Student: What surface of the target does the binder cover?

Tutor: A patch made mostly of loops, rich in serines and flanked by aromatic and basic side chains, on a uracil-DNA glycosylase-like domain-containing protein from Campylobacterota. All structures and outcomes here are a model's predictions, plausible but unverified by measurement.

Student: These are the sequences.

Target: MKEFHPFEPFIDKESKVLILGSFPSFASLEIGFYYGHPQNQFWKIVADVFKQKVPDTLEEKKEFLKRHHIALWDMVKGCIRENSLDSSLSSIEVNDIEKLLKTYPNIEVIFFTGRKSQQLFEKQFSHVNLPRYYLPSPSPAYRAMSFEEKVQQWKKILDYIDEVTSPNMKKKAIVSSGRKTG

Starting three-helix minibinder: MTYEELVEYYVEKYREFLREKGYDPDGEVTEEILDLYGEHVEDSGDEDAADTFADVEKELYKEQ

A model of the two together, with the target as the first chain:
């Protein structure tokens, strides 16, 4: 059975950071948005990184991402399942990340939330001229690293997000660490 | 499929993993075994296994 990624990327022209997973889970499909399972640590981690309230509603999550110029997508566009769901990602078609990057030229960095997504990217898009990093998985299954340790690693995102106060939110001439404004 | 059925499916996947590694699939749940299964789940890229992990753990502890 052939399955297709049901979500459009969450992205706009101001997005600076692209975060890539592999394929949406059952819980994410149920709510129609990324990292939807309550046990997934994604929203708690990014809230801690930016020292902000954990967004709860779909609208709050979207606003959080827009505020911080974070785009979300996944590597898998489609796959063919022959038997069971989980091991059937063997005939993988990937999303056209290169086309996305051409459409959204303000993306400066890519982060992977899983080893599978990184492997898929490097197989097809190793020629892409952007810095990219693996982040420790926000999944509760990744037990080797504490929540606090994950937050420390995820702070790499801050190297690419301009948090300085300015009269214009797109202005990068002024840098002041530790201060946040709209 | 219901979320409860999905959890039950991954309880069985956990037991299959233990059999492959030479562990008793009905044996005591230990932190070391949960770490091994968690690494397997993460390496697979299976987001449903990852999402259900905590509830699978809860089901396994009910059996102890």
């Amino acid at each position: 059975m052939k399955e297709f990624h049901p979500f459009e990327p969450f992205i706009d022209k101001e997005s600076k950071v692209l975060i890539l997973g592999s394929f949406p889970s059952f819980a994410s499909l149920e709510i129609g948005f990324y990292y939807g399972h309550p046990q997934n640590q994604f929203w708690k981690i990014v809230a801690d990184v930016f020292k902000q309230k954990v967004p709860d509603t779909l609208e709050e999550k979207k606003e959080f991402l827009k505020r911080h110029h974070i785009a979300l997508w996944d590597m898998v566009k489609g796959c063919i399942r022959e038997n069971s769901l989980d091991s059937s990602l063997s005939s993988i078609e990937v999303n056209d990340i290169e086309k996305l990057l051409k459409t959204y030229p303000n993306i400066e960095v890519i982060f992977f939330t899983g080893r599978k997504s990184q492997q898929l990217f490097e197989k097809q898009f190793s020629h892409v001229n952007l810095p990219r990093y693996y982040l420790p998985s926000p999944s509760p299954a990744y037990r080797a690293m504490s929540f606090e340790e994950k937050v420390q690693q995820w702070k790499k995102i801050l190297d690419y997000i301009d948090e300085v106060t300015s009269p214009n939110m797109k202005k990068k001439a002024i840098v002041s660490s530790g201060r946040k404004t709209g | 499929m219901t979320y409860e059925e999905l959890v039950e499916y991954y309880v069985e996947k956990y037991r299959e993993f233990l059999r492959e590694k030479g562990y008793d699939p009905d044996g005591e749940v230990t932190e070391e075994i949960l770490d091994l299964y968690g690494e397997h789940v993460e390496d697979s890229g299976d987001e449903d296994a990852a999402d259900t992990f905590a509830d699978v753990e809860k089901e396994l502890y009910k059996e102890q």

We begin with binder Gly38 to Ala, Ala49 to Gly and Ala50 to Gly. Gly38 grazes target Ala141, Ala50 grazes target Ser139 to Ala141, and Ala49 has no lasting contact. What happens?

Tutor: The mutant ranks about level, so the starting design stays. Ala38 and Gly50 still only skim the target.

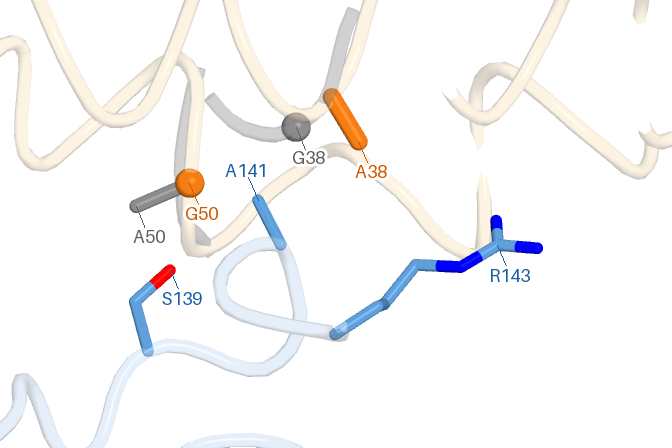
Binder Ala50 to Gly and Gly38 to Ala by target Ser139, Ala141 and Arg143, with old side chains gray, new ones orange and target residues blue. The close-ups each come from a single predicted structure, whose polar contacts are dashed; the description keeps to bonds found in a majority of the models.

Student: And Ala50 to Gly with Glu63 to Gln, which is away from the interface?

Tutor: That ranks higher and becomes the best design so far. The binder shifts, and its Glu42 trades a hydrogen bond with target Ser139 for one with Tyr134. Neither new residue gains contacts, so the cause is unclear.

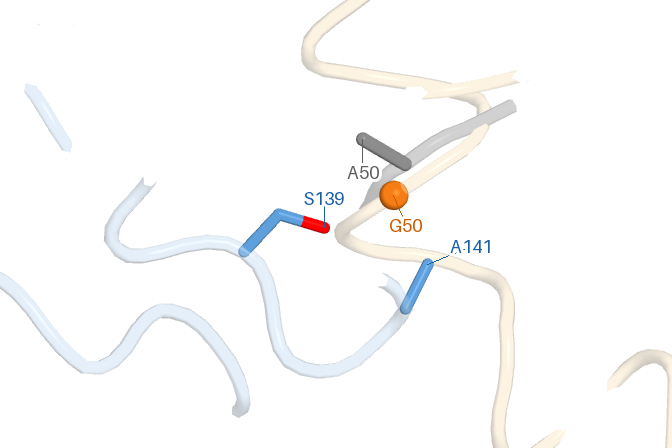
Binder Ala50 to Gly by target Ser139 and Ala141.

Student: Next come Tyr3 to Glu and Glu8 to Gln. Tyr3 packs against and hydrogen-bonds to target His37; Glu8 has no partner.

Tutor: The modelled interaction gets stronger, and both carry forward. Glu3 keeps the His37 bond, suggesting the ring is dispensable. Binder Asp48 and Asp51 gain hydrogen bonds to target Ser25 and Ser139, respectively, though other bonds disappear.

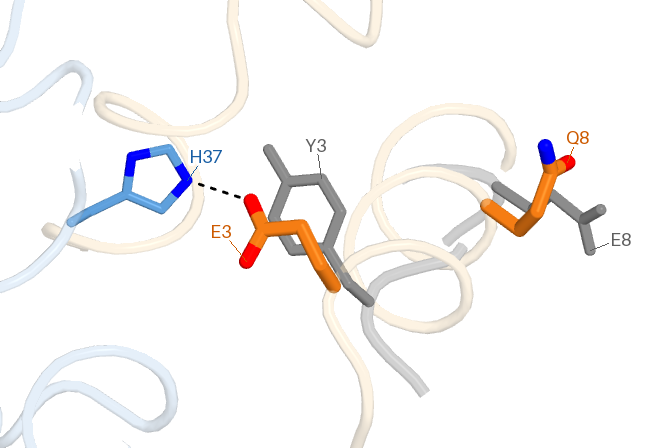
Binder Tyr3 to Glu and Glu8 to Gln, with target His37.

Student: What about Asp26 to Asn, Asp35 to Asn and Glu42 to Leu? Asp26 is free, Asp35 forms a salt bridge with target Arg143, and Glu42 now just brushes target Tyr134 and Ser137.

Tutor: Predicted affinity decreases, so they are dropped. Leu42 rests on target Ala141 and Tyr142 in a shifted pose. Asn35 offers Arg143 only a neutral hydrogen bond, which may be the cost.

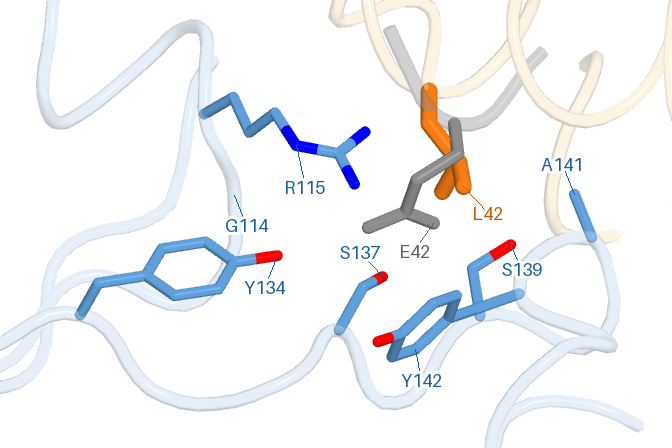
Binder Glu42 to Leu by target Tyr134, Ser137, Ala141 and Tyr142.

Student: And just Asp35 to Asn and Glu42 to Leu?

Tutor: This also ranks below the best design so far, with much the same contacts. The decline therefore doesn't require Asn26, but these two remain unseparated.

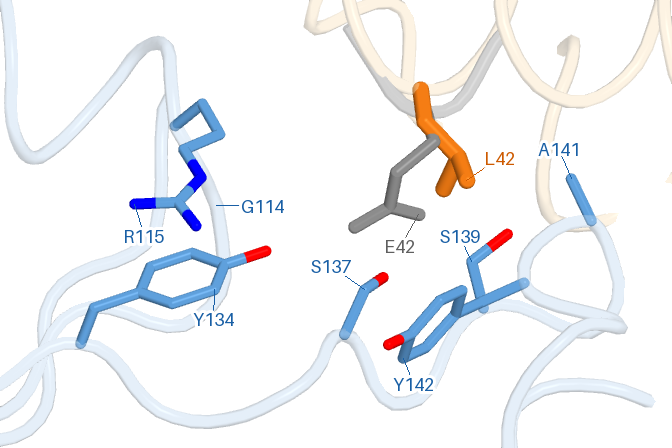
Binder Glu42 to Leu by target Ser137, Ala141 and Tyr142.

Student: Take Leu6 to Gln, Gly38 to Glu and Asp51 to Gly. Leu6 leans on target Phe26, Gly38 skims Ala141, and Asp51 lies against target His37 and hydrogen-bonds to Asn40 and Ser139.

Tutor: It is far inferior by the score, with no reliable placement of the binder. Losing Asp51's bonds, losing a hydrophobic contact or crowding Ala141 could each contribute.

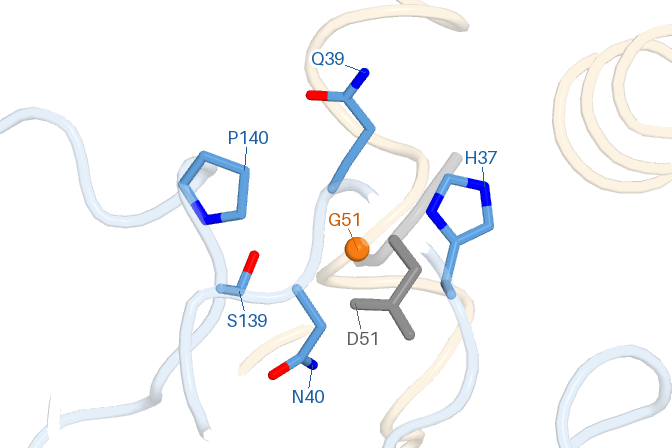
Binder Asp51 to Gly by target His37, Asn40 and Ser139.

Student: How about Leu6 to Pro, at that Phe26 contact, with His40 to Trp? Binder His40 lightly touches target Leu85.

Tutor: The pair is computed to be unfavorable. Trp40 settles against Leu85, but Pro6 leaves Phe26 and binder Glu3 loses target His37. Proline probably disturbs the first helix.

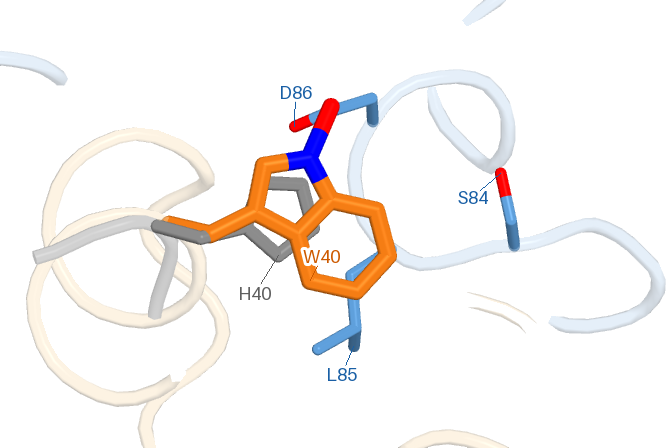
Binder His40 to Trp by target Ser84, Leu85 and Asp86.

Student: Now Asp51 to Tyr and Glu57 to Asp. Asp51 has those same polar partners, and Glu57 has none.

Tutor: The mutant ranks far lower, and no dependable pose emerges. A bulky ring likely fits poorly between target His37 and Asn40, though Asp57 could contribute.

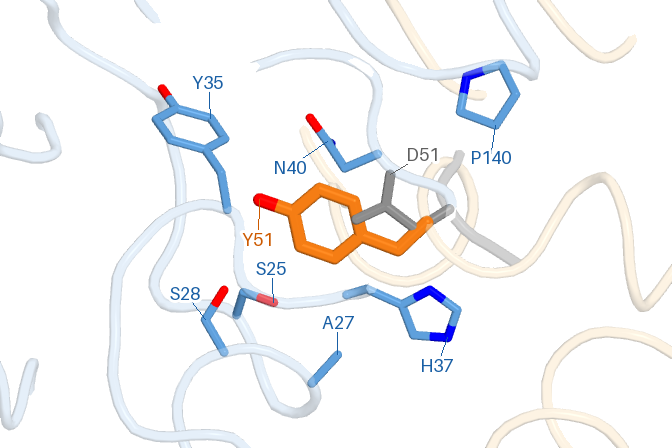
Binder Asp51 to Tyr by target Ser25, His37 and Asn40.

Student: What of Tyr10 to Leu and Asp48 to Phe? Tyr10 makes no steady contact, while Asp48 hydrogen-bonds to target Ser25 and the backbone of Phe26 and Ala27.

Tutor: Predicted affinity decreases sharply. The binder moves, and neither new residue holds the target. A carboxylate suits backbone NH groups, and phenylalanine cannot replace those bonds.

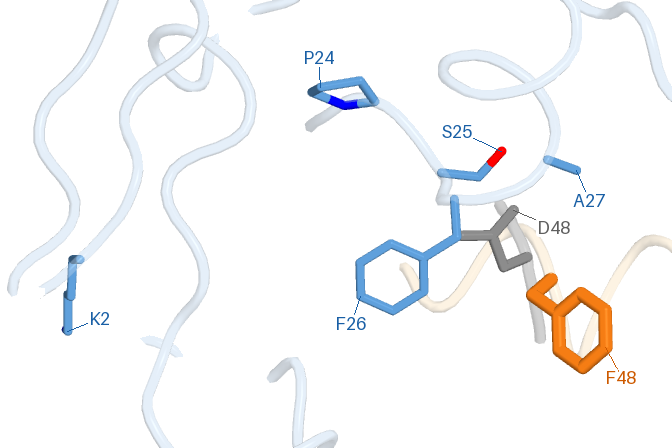
Binder Asp48 to Phe by target Ser25, Phe26 and Ala27.

Student: Consider Glu31 to Tyr and Glu47 to Leu. Glu31 is currently unpaired; Glu47 lies against target Ser25 and Tyr35 and hydrogen-bonds to Ser28.

Tutor: The modelled interaction gets weaker. Tyr31 merely grazes target Arg143, and Leu47 keeps only Tyr35, perhaps too little to repay the lost contacts.

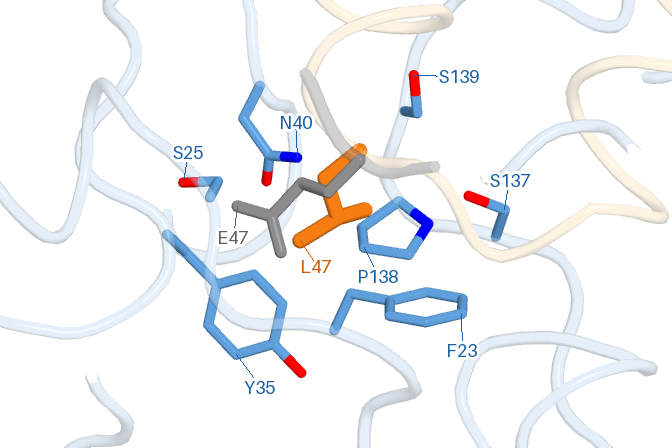
Binder Glu47 to Leu by target Phe23, Ser25 and Tyr35.

Student: And Glu42 to Leu, Glu47 to Met and Glu57 to Arg? Glu42 is again brushing target Tyr134 and Ser137, Glu47 has the contacts just described, and Glu57 is free.

Tutor: This ranks higher and is now the best design so far. In a shifted pose, Leu42 covers target Ala141 and Tyr142, while flexible Met47 spans target Pro24, Ser25 and Tyr35. That packing plausibly outweighs lost hydrogen bonds and Arg57's like charge near target Arg143. It also makes Asn35 the likelier problem earlier.

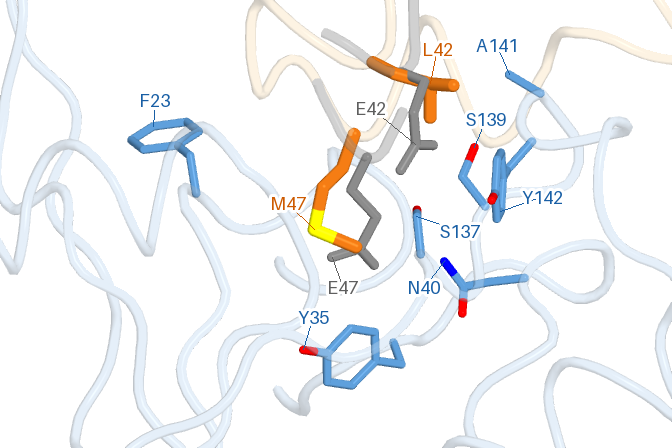
Binder Glu47 to Met and Glu42 to Leu by target Tyr35, Ala141 and Tyr142.

Student: Then Asp51 to Glu and Asp55 to Tyr? Asp51 touches target His37 and bonds to Asn40; Asp55 skims target Gln39.

Tutor: That is inferior by the score. Yet Glu51 hydrogen-bonds to target Ser25 and Asn40, and Tyr55 lies against His37 and Gln39, so the contacts don't explain it.

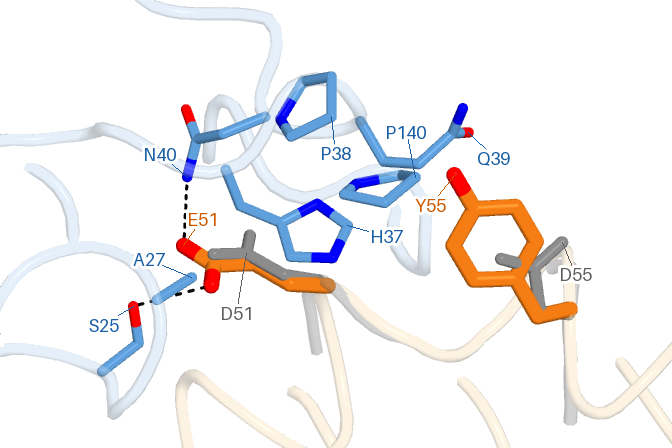
Binder Asp51 to Glu and Asp55 to Tyr by target His37, Gln39 and Asn40.

Student: What does Glu20 to Asp do? Glu20 is off the interface.

Tutor: The ranking is essentially unchanged, and it isn't kept. Asp20 is equally uninvolved, although binder Asp43 gains a salt bridge with target Arg115.

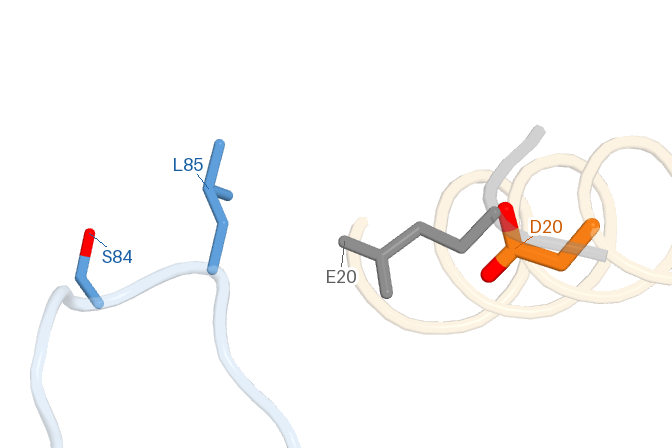
Binder Glu20 to Asp, with target Ser84 and Leu85.

Student: Here are Gly45 to Leu, Met47 to Ala and Gly50 to Met. Gly45's backbone bonds to target Ser22, Met47 covers Pro24 through Ser25 plus Tyr35, and Gly50 skims the target's Ser139 loop.

Tutor: They are computed to be unfavorable. Leu45 reaches target Ile92 and Lys116, and Met50 meets Ser139. However, the Ser22 bond goes, Ala47 falls short of Tyr35, and binder Asp51 loses target Asn40. Those losses may dominate.

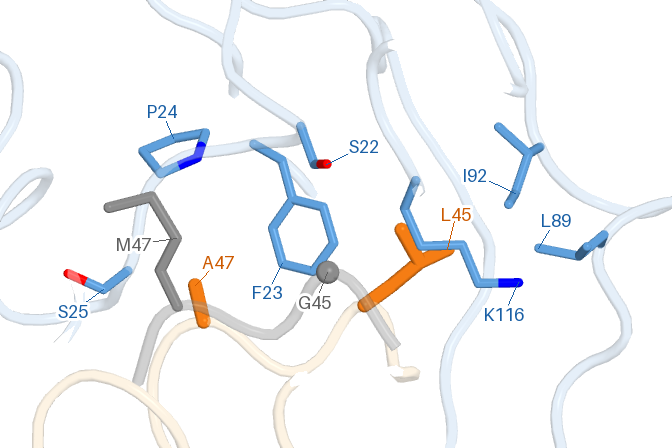
Binder Gly45 to Leu and Met47 to Ala by target Ser22, Ser25, Ile92 and Lys116.

Student: How do Asp35 to Phe and Asp51 to Glu fare? The two aspartates hold target Arg143 and Asn40, respectively.

Tutor: The modelled interaction gets much weaker. Glu51 bonds as before, while Phe35 exchanges the salt bridge for contact with target Ala144. Again, removing the charge facing Arg143 looks costly, though Glu51 may share responsibility.

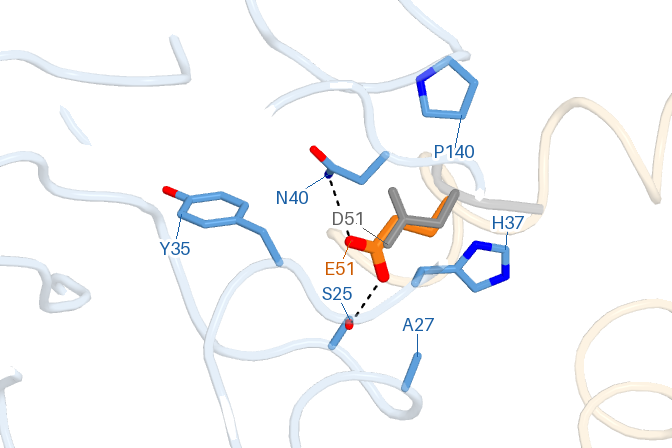
Binder Asp51 to Glu by target Ser25, His37 and Asn40.

Student: And Gly38 to Ala alone, where glycine grazes target Ala141?

Tutor: Predicted affinity increases, giving a new best design so far. The methyl group nestles against Ala141 and may steady the helix. The pose shifts, bringing binder Tyr9 and Tyr10 onto target Lys2. Its earlier, neutral showing came with other mutations in another background.

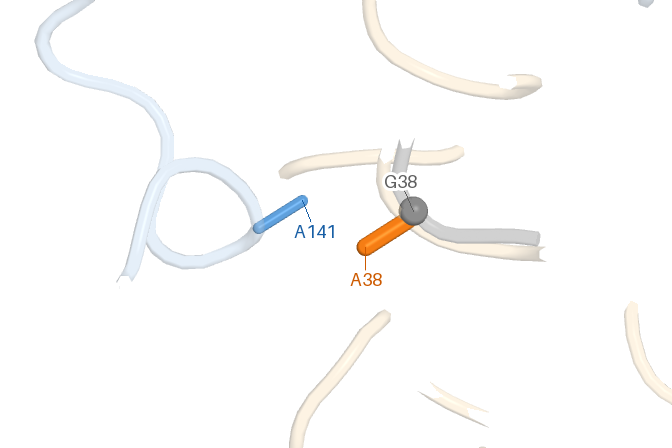
Binder Gly38 to Ala by target Ala141.

Student: What about Glu31 to Asp and Asp43 to Tyr? Glu31 now has a salt bridge and a backbone hydrogen bond with target Arg143; Asp43 brushes target Ser87 and Lys116.

Tutor: That ranks far lower. Asp31, probably too short, loses Arg143, and Tyr43 gains little. Binder Tyr9 also leaves target Lys2 and Ser84.

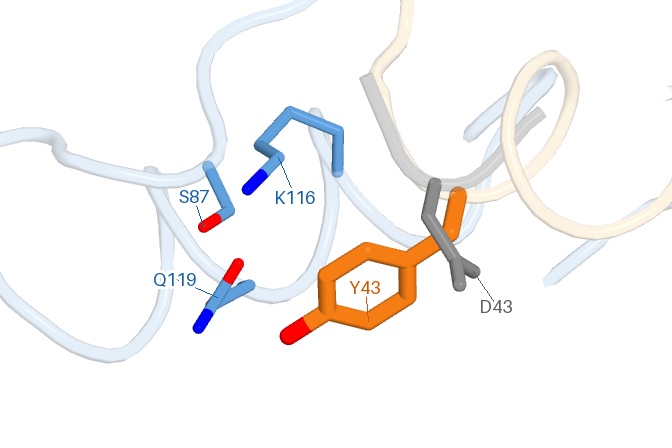
Binder Asp43 to Tyr by target Ser87, Lys116 and Gln119.

Student: And Ala49 to Leu with Gly50 to Leu? Ala49 skims target Leu85, and Gly50 the Ser139 loop.

Tutor: It is far inferior by the score, with no trustworthy pose. Two large side chains may simply lack room.

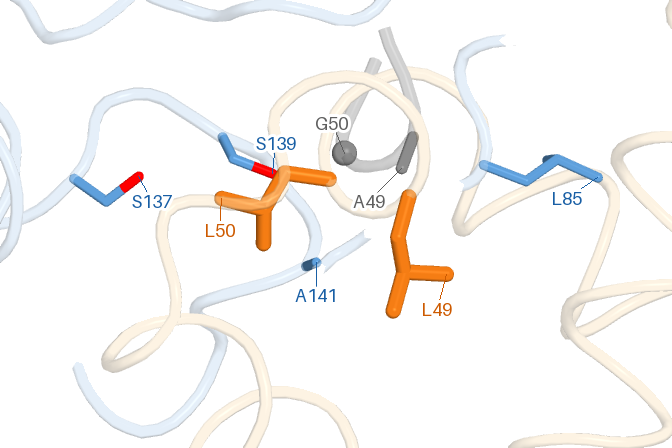
Binder Gly50 to Leu and Ala49 to Leu by target Leu85, Ser139 and Ala141.

Student: Which design is best overall?

Tutor: The one from Gly38 to Ala alone, which ranks far above the start and has a confidently predicted interface. It carries Glu3, Gln8, Ala38, Leu42, Met47, Gly50, Arg57 and Gln63.

Its sequence is: MTEEELVQYYVEKYREFLREKGYDPDGEVTEEILDLYAEHVLDSGDMDAGDTFADVRKELYKQQ

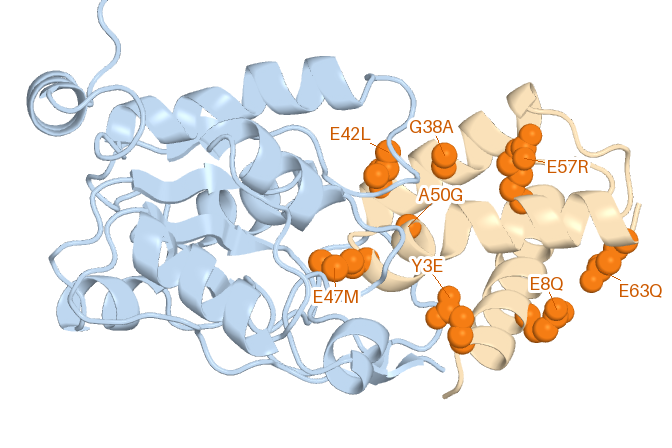
The final complex, with the target pale blue, the binder pale orange and side chains differing from the start as orange spheres.

Student: So what does this target want?

Tutor: The predictions favor acidic anchors with fitted hydrophobic packing, though most evidence comes from combined mutations. Binder Glu31 and Asp35 pair with target Arg143, Asp48 caps the backbone of target Phe26 and Ala27, and Asp51 meets target His37 and Asn40. Binder Ala38 and Leu42 cover the target's Ala141 region, Met47 reaches target Tyr35, and Tyr37, His40 and Val41 surround target Leu85.

They disfavor neutralizing or resizing those acids, replacing the glycine at binder position 45, putting proline in the first helix, and adding bulk at binder positions 49 and 50.